Reshaping an antibody Fv against a DUF1893 domain protein

The surface this antibody covers is largely helical, with an adjoining loop, and it mixes charged side chains with hydrophobic ones. It belongs to a DUF1893 domain-containing protein from a Spirochaetales bacterium. Every structure and effect described here is a computed prediction, and none rests on a binding measurement.

The target sequence, which may be one domain of the protein: MNRTTLPSWLIQRSLPKGISLQVLDNDQHILFESTGKWLHPLLELERYVITHPLDTKTLFLHDRVTGRAAAALTVLLGFSCVKSKVLSKSAELLFTRYSVAYAFDEMVDRIDCMTEQLIDDSMTLETIRRMIENRITTKC

The starting Fv: VH: EVQLQQSGPELEKPGASVKISCKASGYSIASYAVNWVKQSNGKSLEWIGNIYPFYGIISYNQKFKGRATLTVDKSSSTAYMQLKSLTSEDSAVYYCARPYGLGRPMAYWGQGTTLTVSS VL: DIQMTQSPASLSASVGETVTITCRASKNVDVFVAWYQQKQGKSPQLLVYNANRLLEGVPSRFSGSGSGTQFSLKINSLQPEDFGSYYCQHYYSLPYTFGGGTKLEIK

Predicted structure:
Amino acid sequence: MNRTTLPSWLIQRSLPKGISLQVLDNDQHILFESTGKWLHPLLELERYVITHPLDTKTLFLHDRVTGRAAAALTVLLGFSCVKSKVLSKSAELLFTRYSVAYAFDEMVDRIDCMTEQLIDDSMTLETIRRMIENRITTKC
Amino acid sequence: EVQLQQSGPELEKPGASVKISCKASGYSIASYAVNWVKQSNGKSLEWIGNIYPFYGIISYNQKFKGRATLTVDKSSSTAYMQLKSLTSEDSAVYYCARPYGLGRPMAYWGQGTTLTVSS
Amino acid sequence: DIQMTQSPASLSASVGETVTITCRASKNVDVFVAWYQQKQGKSPQLLVYNANRLLEGVPSRFSGSGSGTQFSLKINSLQPEDFGSYYCQHYYSLPYTFGGGTKLEIK
């Protein structure tokens, strides 16, 4: 079982103002970024990798706010190293379960949004993914 | 457990059309692409195209554009590949396949559907 | 379209030998190459993705390497179950393309 550690530069890093998510390589080049809110930055990233494949196991995700839904999408995208400005306890549990190395500036019990209230700690990644899809599709 | 179950063998005449199905189980069919691959003479592999149902994105290999049509019926969890204007060169085994993850290659394959086109 | 040139087309080897199959891309595909094994009458099975990452459950005697335009699959200490056909495939850009295949036969 491999253990991944976060580099100091990521642990100490701050997101630029107005940026909610960035993907970086070992040389700290920005490969993707978003200003979107909620889960949209991660969904934008999913759409991006359809035509621009990324070796996410070697990359770093820096997210502003990571609840359990965002953590599930992060794991499904194959990231092993994540920094969050704000991380929920239930997202931390998910990252621990899937051996994702993580850091954060602030821990909160739960992200205050409706989607996070519907997700419990027993749900599989695929169940969480399906719930996210249904919420997006229903709104359209 | 992710599984892809394809429809049975097809025998067709030149000029006809065929529609091959691929039923997905063990995951939401909307979550990942369904790829279609042709294998000729038990050897040559060609990518036909794929469909990403959640994003509504369909891509075709130019060799098949205009003849192949990819669709997904979410309510039955079934993907379809229709191929029209058949010739004997379309005789092959056709596979559906799902990627391992987004931006990754095909890890889950159907069992294949044999198409024979003969006069 | 990016072409994948795979060699050799066929290879005979004995159990216990080490073999290497190579694949050349006509353009830079970074690390976005997969290797598949296909046994007679069966669907292809993914062995390696992103050039060198083994899918879970694939024996460690398999290894992939390469980046850019040159890639290889190495099988150390061949076992009876390793005989069959092997294909490389890029997924760097559309359309995805496969190598012509390598048939690995028991000697």
């Amino acid at each position: 079982m491999n253990r991944t550690t976060l580099p100091s530069w990521l642990i100490q890093r701050s997101l630029p103002k107005g940026i909610s998510l960035q993907v970086l390589d070992n040389d700290q080049h920005i490969l993707f970024e978003s200003t979107g809110k909620w889960l949209h930055p991660l969904l934008e990233l999913e759409r991006y990798v359809i035509t621009h494949p990324l070796d996410t196991k070697t990359l770093f995700l820096h997210d502003r706010v990571t609840g359990r839904a965002a953590a599930a999408l992060t794991v499904l995208l194959g990231f092993s190293c994540v920094k969050s400005k704000v991380l929920s306890k239930s997202a931390e549990l998910l990252f621990t379960r899937y051996s994702v190395a993580y850091a954060f500036d602030e821990m909160v019990d739960r992200i205050d949004c409706m989607t996070e209230q519907l997700i419990d700690d027993s749900m599989t990644l695929e169940t969480i993914r399906r719930m996210i899809e249904n919420r997006i599709t229903t709104k359209c | 457990e992710v599984q892809l179950q394809q429809s049975g063998p097809e025998l067709e005449k030149p000029g006809a059309s065929v529609k091959i199905s691929c039923k997905a189980s063990g995951y939401s069919i909307a979550s990942y692409a369904v790829n279609w691959v042709k294998q000729s003479n038990g050897k040559s592999l060609e990518w036909i195209g794929n469909i990403y149902p959640f994003y509504g994105i369909i891509s075709y290999n130019q060799k098949f554009k205009g003849r192949a049509t990819l669709t997904v019926d979410k309510s039955s969890s079934t993907a379809y590949m229709q191929l029209k204007s058949l010739t004997s060169e379309d005789s092959a085994v056709y596979y559906c396949a799902r990627p391992y993850g987004l931006g990754r290659p095909m890890a889950y394959w159907g069992q294949g559907t044999t198409l024979t086109v003969s006069s | 379209d990016i072409q994948m040139t795979q060699s050799p087309a066929s290879l005979s080897a004995s159990v216990g030998e080490t073999v290497t199959i190579t694949c050349r891309a006509s353009k830079n595909v970074d690390v976005f190459v997969a290797w598949y094994q296909q046994k007679q009458g069966k669907s292809p099975q993914l062995l390696v993705y992103n050039a060198n990452r083994l899918l879970e459950g694939v024996p460690s005697r398999f290894s992939g390497s390469g980046s850019g335009t040159q890639f290889s699959l190495k099988i150390n200490s061949l076992q009876p179950e390793d005989f069959g056909s092997y294909y490389c495939q890029h997924y760097y850009s559309l359309p995805y393309t496969f190598g012509g295949g390598t048939k690995l036969e028991i000697k």

Binder residues are marked VH or VL, for the heavy and light variable domains, and unmarked residues belong to the target. Numbering runs sequentially along each chain. Each mutant is built on the best design so far, called the baseline, and compared with it.

1. What happens when VH takes Y to G at position 55 and G to T at position 103? VH Y55 hydrogen-bonds to E46 and the L43 backbone while lying against E46, R47 and I50, and VH G103 only grazes V49 and P53. The pair is expected to hurt badly. No reliable bound arrangement emerges. Losing so well connected a ring is a plausible cause, though the threonine may contribute.

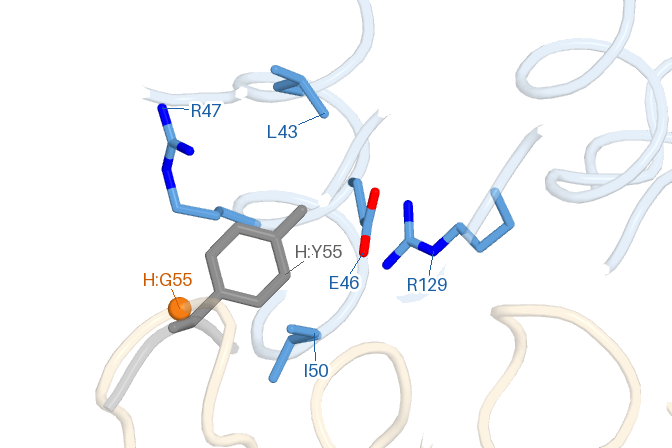
VH Y to G at position 55 near L43, E46, R47 and I50, with the old side chain gray, the new orange and the target blue. The close-ups each come from a single predicted structure, whose polar contacts are dashed; only those that persist from model to model count as bonds in the text.

2. What if Y to G at VH position 55 comes with F to M at VL position 32? The tyrosine covers the patch around E46, while VL F32 rests on P53 and L54 in the target's loop. This mutant is a far poorer predicted binder and cannot be placed with confidence. Two separate patches lose a ring at once, so the blame cannot be divided.

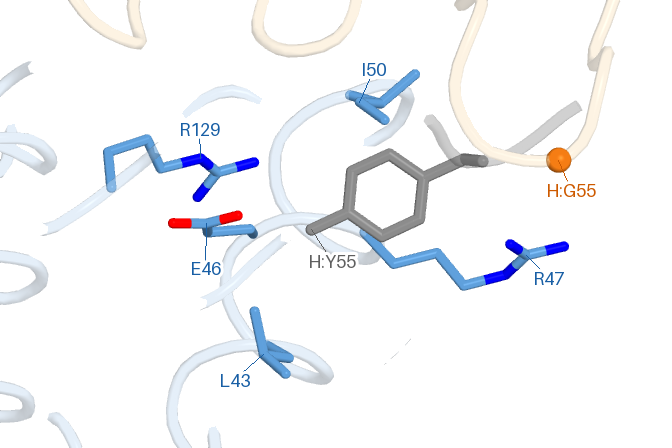
VH Y to G at position 55, laid onto the baseline's pose beside E46, R47 and I50.

3. How does VH fare with Y to M at position 52 and F to A at position 54? VH Y52 leans on I50, and VH F54 on E133 and I136. Together the swaps are expected to reduce affinity sharply. The modelled complex becomes uncertain, perhaps because a flexible methionine and a small alanine fit the helices less well than two rings.

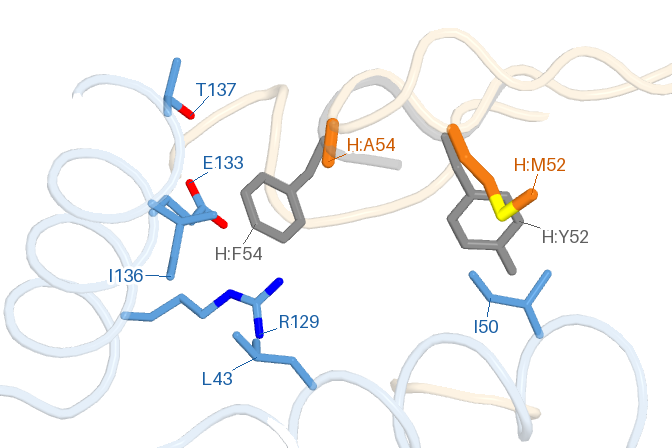
VH Y to M at position 52 and F to A at position 54, laid onto the baseline's pose near I50, E133 and I136.

4. What does R to M at VL position 53 do alone? VL R53 forms a salt bridge with D55 and lies alongside K57. The result is a much poorer predicted binder. Methionine keeps the K57 contact, and VH I57 picks up I50, but a neutral side chain cannot pair with the charge of D55, which probably matters in this setting.

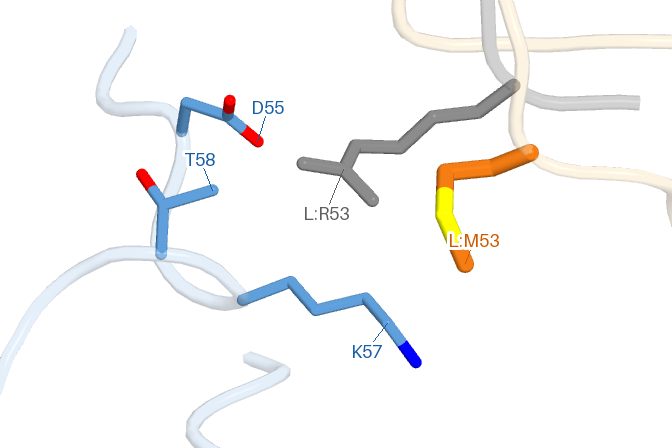
VL R to M at position 53, with D55, K57 and T58.

5. How about F to V at VL position 32, where the ring covers P53 and L54? This single swap is expected to hurt greatly, and it leaves no trustworthy model of the complex. Valine is hydrophobic but short and branched, which suggests that the target's loop needs a broader surface to lie against.

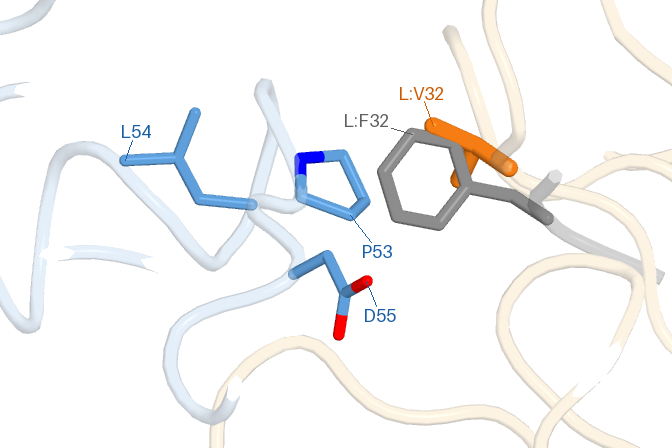
VL F to V at position 32, with P53, L54 and D55.

6. What comes of P to S at VH position 53 with L to T at VL position 94? Neither original residue touches the target consistently. The mutant is a better predicted binder, and both swaps enter the baseline. The new residues make no steady contact either, although VH I57 now reaches I50. Direct contacts do not explain the gain, which might reflect altered loop shape.

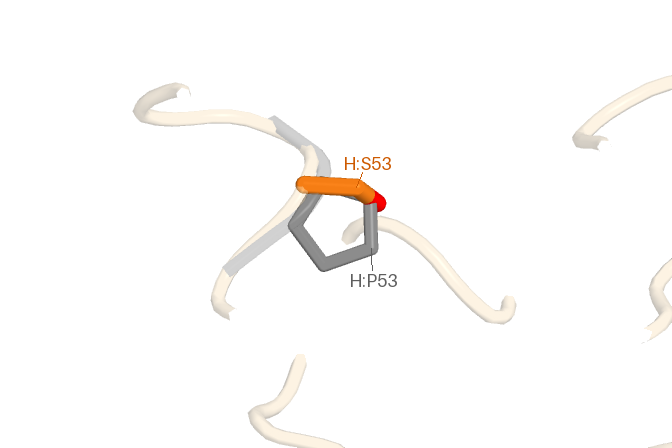
VH P to S at position 53, with no target residue close enough to draw.

7. How does Y compare with R at VL position 53, where arginine pairs with D55 and touches K57? Swapping R to Y is expected to reduce affinity, so the baseline stands. Tyrosine stays against K57 but, like methionine, gives up the salt bridge, apparently without compensation in this mutant.

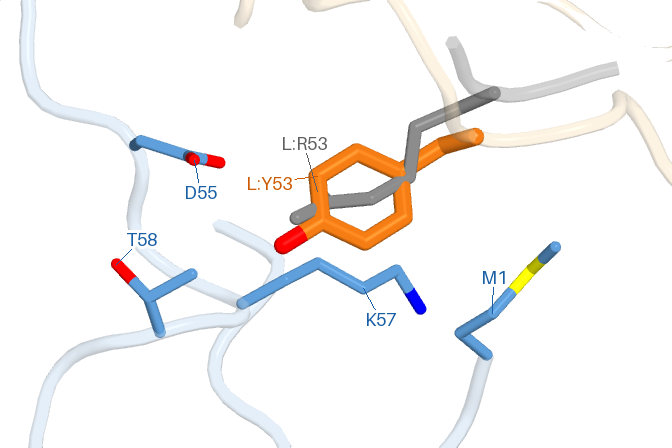
VL R to Y at position 53, near D55, K57 and T58.

8. What follows from Y to D at VH position 55? In this baseline the tyrosine keeps its contacts with L43, E46, R47 and I50, and its backbone also hydrogen-bonds to R47. The swap is expected to hurt severely, with no dependable placement on the target. Aspartate, like glycine, lacks the ring, and its negative charge may also repel E46.

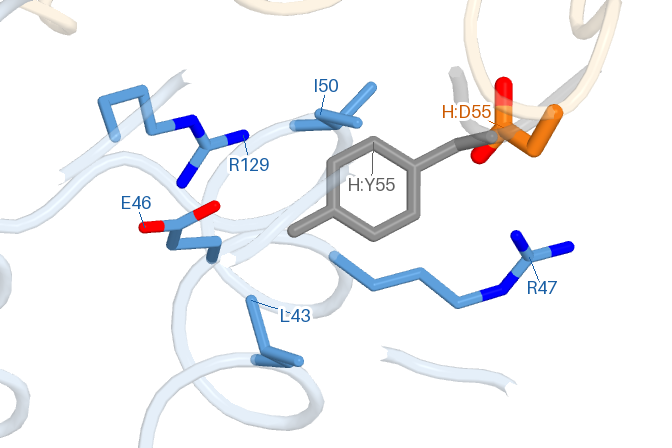
VH Y to D at position 55, laid onto the baseline's pose beside L43, E46, R47 and I50.

9. What if VL takes F to Y at position 32 and N to R at position 50? VL F32 now spans P53, L54 and D55, and VL N50 hydrogen-bonds to D55. A far poorer predicted binder results, and its position on the target is uncertain. Arginine might seem a natural partner for D55, but its length, or the added tyrosine hydroxyl, may not fit here.

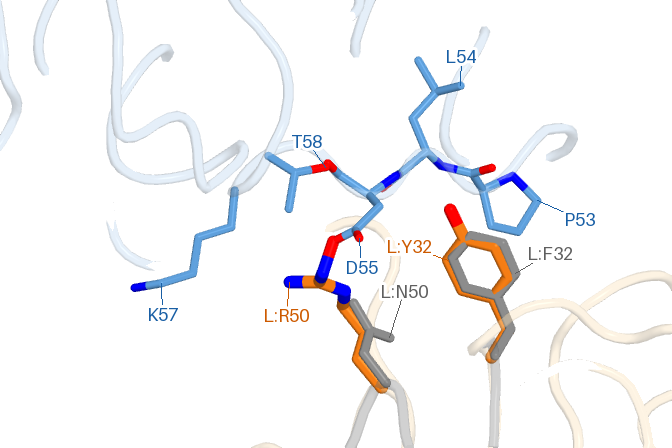
VL F to Y at position 32 and N to R at position 50, near P53, L54, D55 and K57.

10. What is the effect of F to H at VL position 32, exchanging one ring for another over P53, L54 and D55? It is expected to reduce affinity greatly. Histidine still touches P53 and L54, though not D55, and hydrogen-bonds to the P53 backbone, while VH R104 gains a bond to T56. These polar additions apparently cannot replace the larger, more hydrophobic ring.

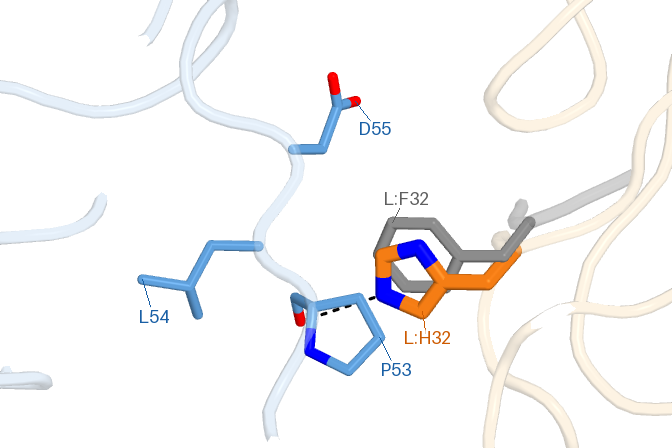
VL F to H at position 32, beside P53, L54 and D55.

11. How does Y to W at VH position 52 play out, given that the tyrosine sits against I50? The mutant is a poorer predicted binder. Tryptophan touches both E46 and I50, but VH Y55 and VH I57 lose their hold on I50. The bulkier ring seems to gain its contact at its neighbours' expense.

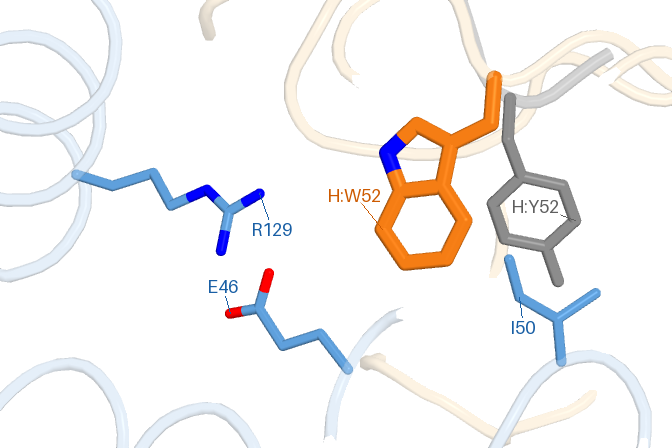
VH Y to W at position 52, with E46, I50 and R129.

12. What about G to R at VH position 101, where glycine makes no lasting contact? The swap is expected to enhance affinity and joins the baseline. Arginine settles against L76, VH L102 forms a backbone-to-backbone hydrogen bond with L76, and VH R98 gains a salt bridge to E126. The long side chain probably supplies packing and helps seat the third VH binding loop.

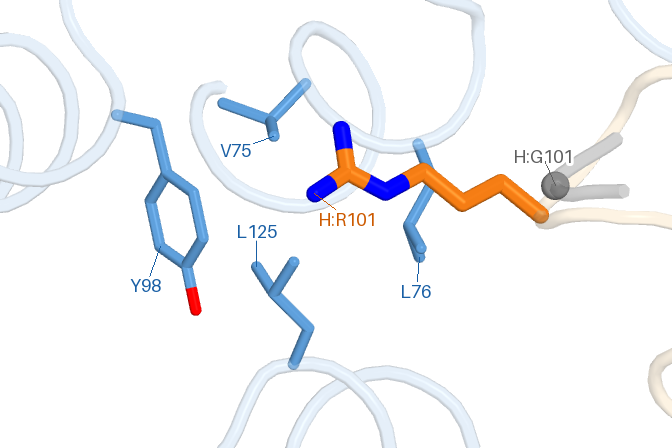
VH G to R at position 101, with target residues V75, L76, Y98 and L125.

13. What happens when VH takes S to Y at position 31 and Y to F at position 32? VH S31 touches R129 and hydrogen-bonds to E133, while VH Y32 both touches and hydrogen-bonds to E126. The pair is expected to hurt considerably. VH Y31 meets R129, I132 and E133 and bonds to R129 through its backbone. VH F32 and VH L102 also touch R129, while VH F54 loses E133. The hydrogen bonds from both swapped positions to the glutamates are gone, which may outweigh the new packing.

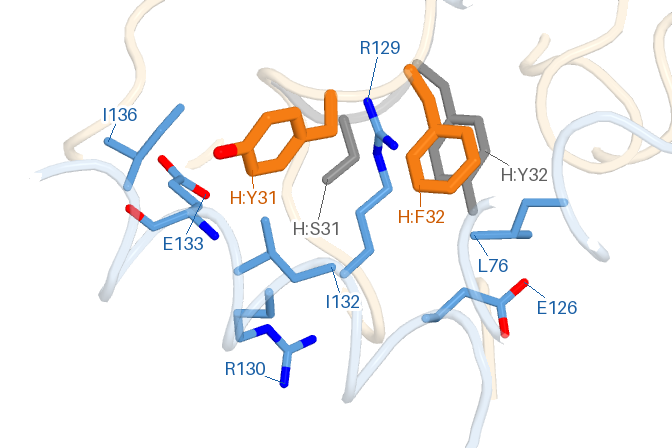
VH S to Y at position 31 and Y to F at position 32, near E126, R129, I132 and E133.

14. Does Y to N at VL position 96 matter, when the tyrosine only brushes I50? The swap is expected to reduce affinity. Asparagine makes no steady contact, and the losses appear in the other chain: VH Y32 packing on E126, the VH R98 salt bridge, and the backbone bond from VH L102 to L76. The ring may therefore support the VH loops.

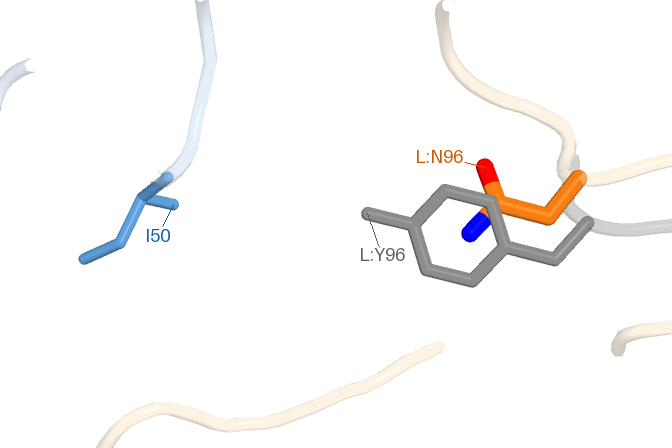
VL Y to N at position 96, with I50.

15. What comes of F to L at VH position 54 combined with R to Y at VL position 53? VH F54 lies on E133 and I136, and VL R53 pairs with D55 and touches K57. The combination is expected to help, and both swaps are kept. Leucine retains only I136, and tyrosine only K57. Elsewhere VH A30 gains E133, VH Y32 gains R129 and VH K74 hydrogen-bonds to N134, while VH Y55 loses its bond to L43. Because the VL swap alone was unfavourable, the smaller leucine may be letting VH settle against the helix. However, the baseline has changed since then, and leucine is never tested alone.

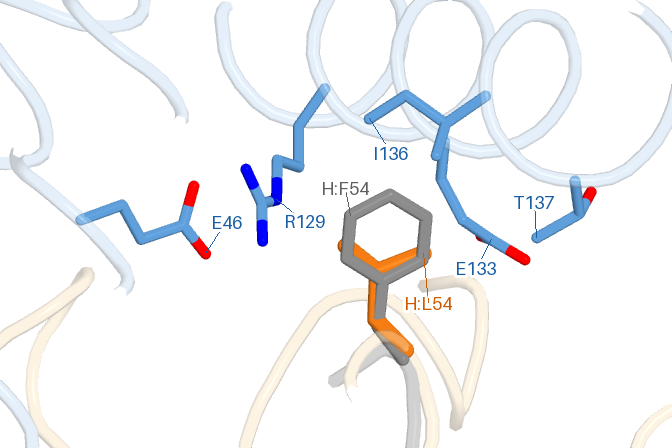
VH F to L at position 54, near R129, E133, I136 and T137.

16. How does VH respond to R to V at position 101 and R to M at position 104? VH R101 rests on L76, and VH R104 touches P53 and hydrogen-bonds to the backbones of V49 and I50. This is a much poorer predicted binder. Valine scarcely reaches L76 and methionine only skims target L54, while VH Y32 loses its packing and VH K74 its bond to N134. Shorter reach and lost hydrogen-bond donors could both contribute.

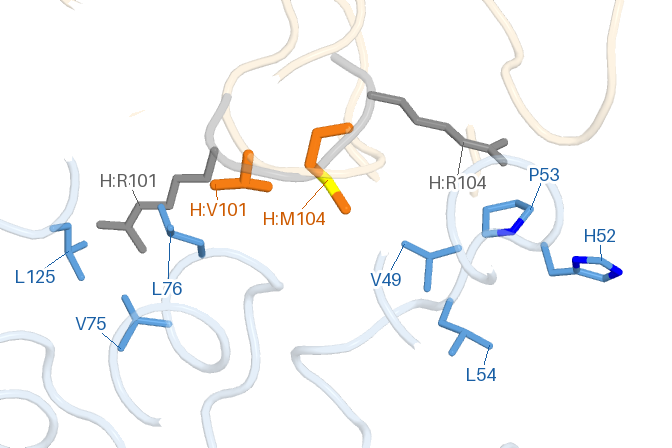
VH R to V at position 101 and R to M at position 104, near target residues V49, P53, L54 and L76.

17. What if VH takes Y to E at position 32 and L to P at position 54? VH Y32 bonds to E126 and lies against E126 and R129, and VH L54 touches I136. The swaps are expected to reduce affinity steeply. Neither new residue holds a contact, and VH S31 lets go of R129 and E133, although VH L102 and VL Y96 gain contacts with I50. Glutamate may be repelled by E126, and proline may distort its loop.

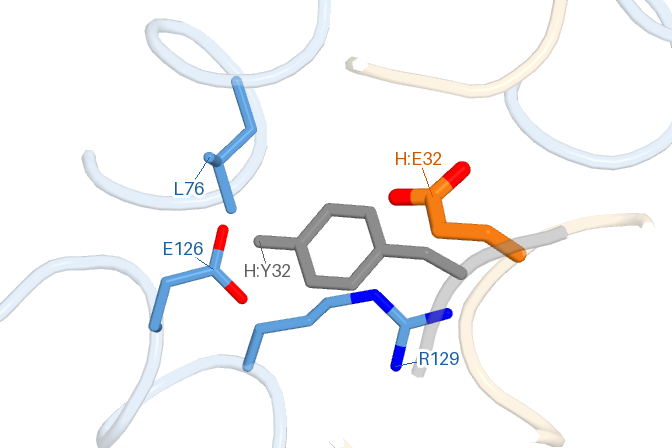
VH Y to E at position 32, with L76, E126 and R129.

The best design overall is mutant 15, a far better predicted binder than the start. In VH it carries P to S at position 53, F to L at position 54 and G to R at position 101. In VL it carries R to Y at position 53 and L to T at position 94.

Its sequence: VH: EVQLQQSGPELEKPGASVKISCKASGYSIASYAVNWVKQSNGKSLEWIGNIYSLYGIISYNQKFKGRATLTVDKSSSTAYMQLKSLTSEDSAVYYCARPYRLGRPMAYWGQGTTLTVSS VL: DIQMTQSPASLSASVGETVTITCRASKNVDVFVAWYQQKQGKSPQLLVYNANYLLEGVPSRFSGSGSGTQFSLKINSLQPEDFGSYYCQHYYSTPYTFGGGTKLEIK

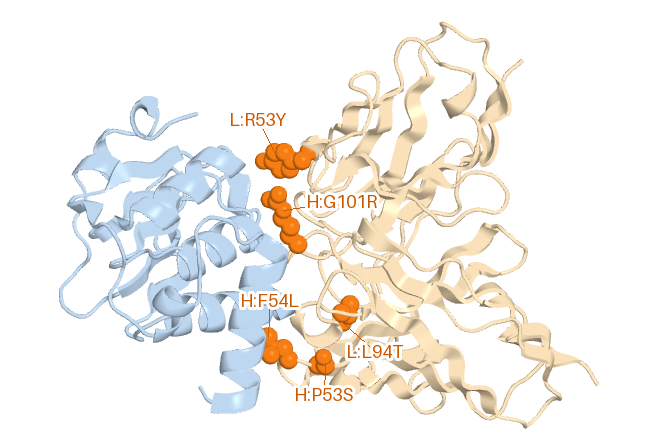
The final complex, with the target pale blue, the binder pale orange and the side chains that differ from the start as orange spheres.

For this target, the predictions favor rings of a particular size on two patches: tyrosines at VH positions 52 and 55 over E46, R47 and I50, and phenylalanine at VL position 32 over the P53 loop. Around them they favor hydrogen-bond donors facing the acidic residues, with VH S31 at E133, VH Y32 at E126 and VL N50 at D55. Arginine suits VH position 101, where it reaches L76, and probably position 104, where it bonds to the target's backbone. Leucine at VH position 54 covers I136. The evidence for that leucine, the donors and VH R104 comes only from paired swaps.

The predictions argue against shrinking the central rings, enlarging VH Y52, placing acidic side chains near E46 or E126, and removing the apparent support of VL Y96. Giving up the salt bridge to D55 is unfavourable alone, and comes out ahead only alongside leucine at VH position 54.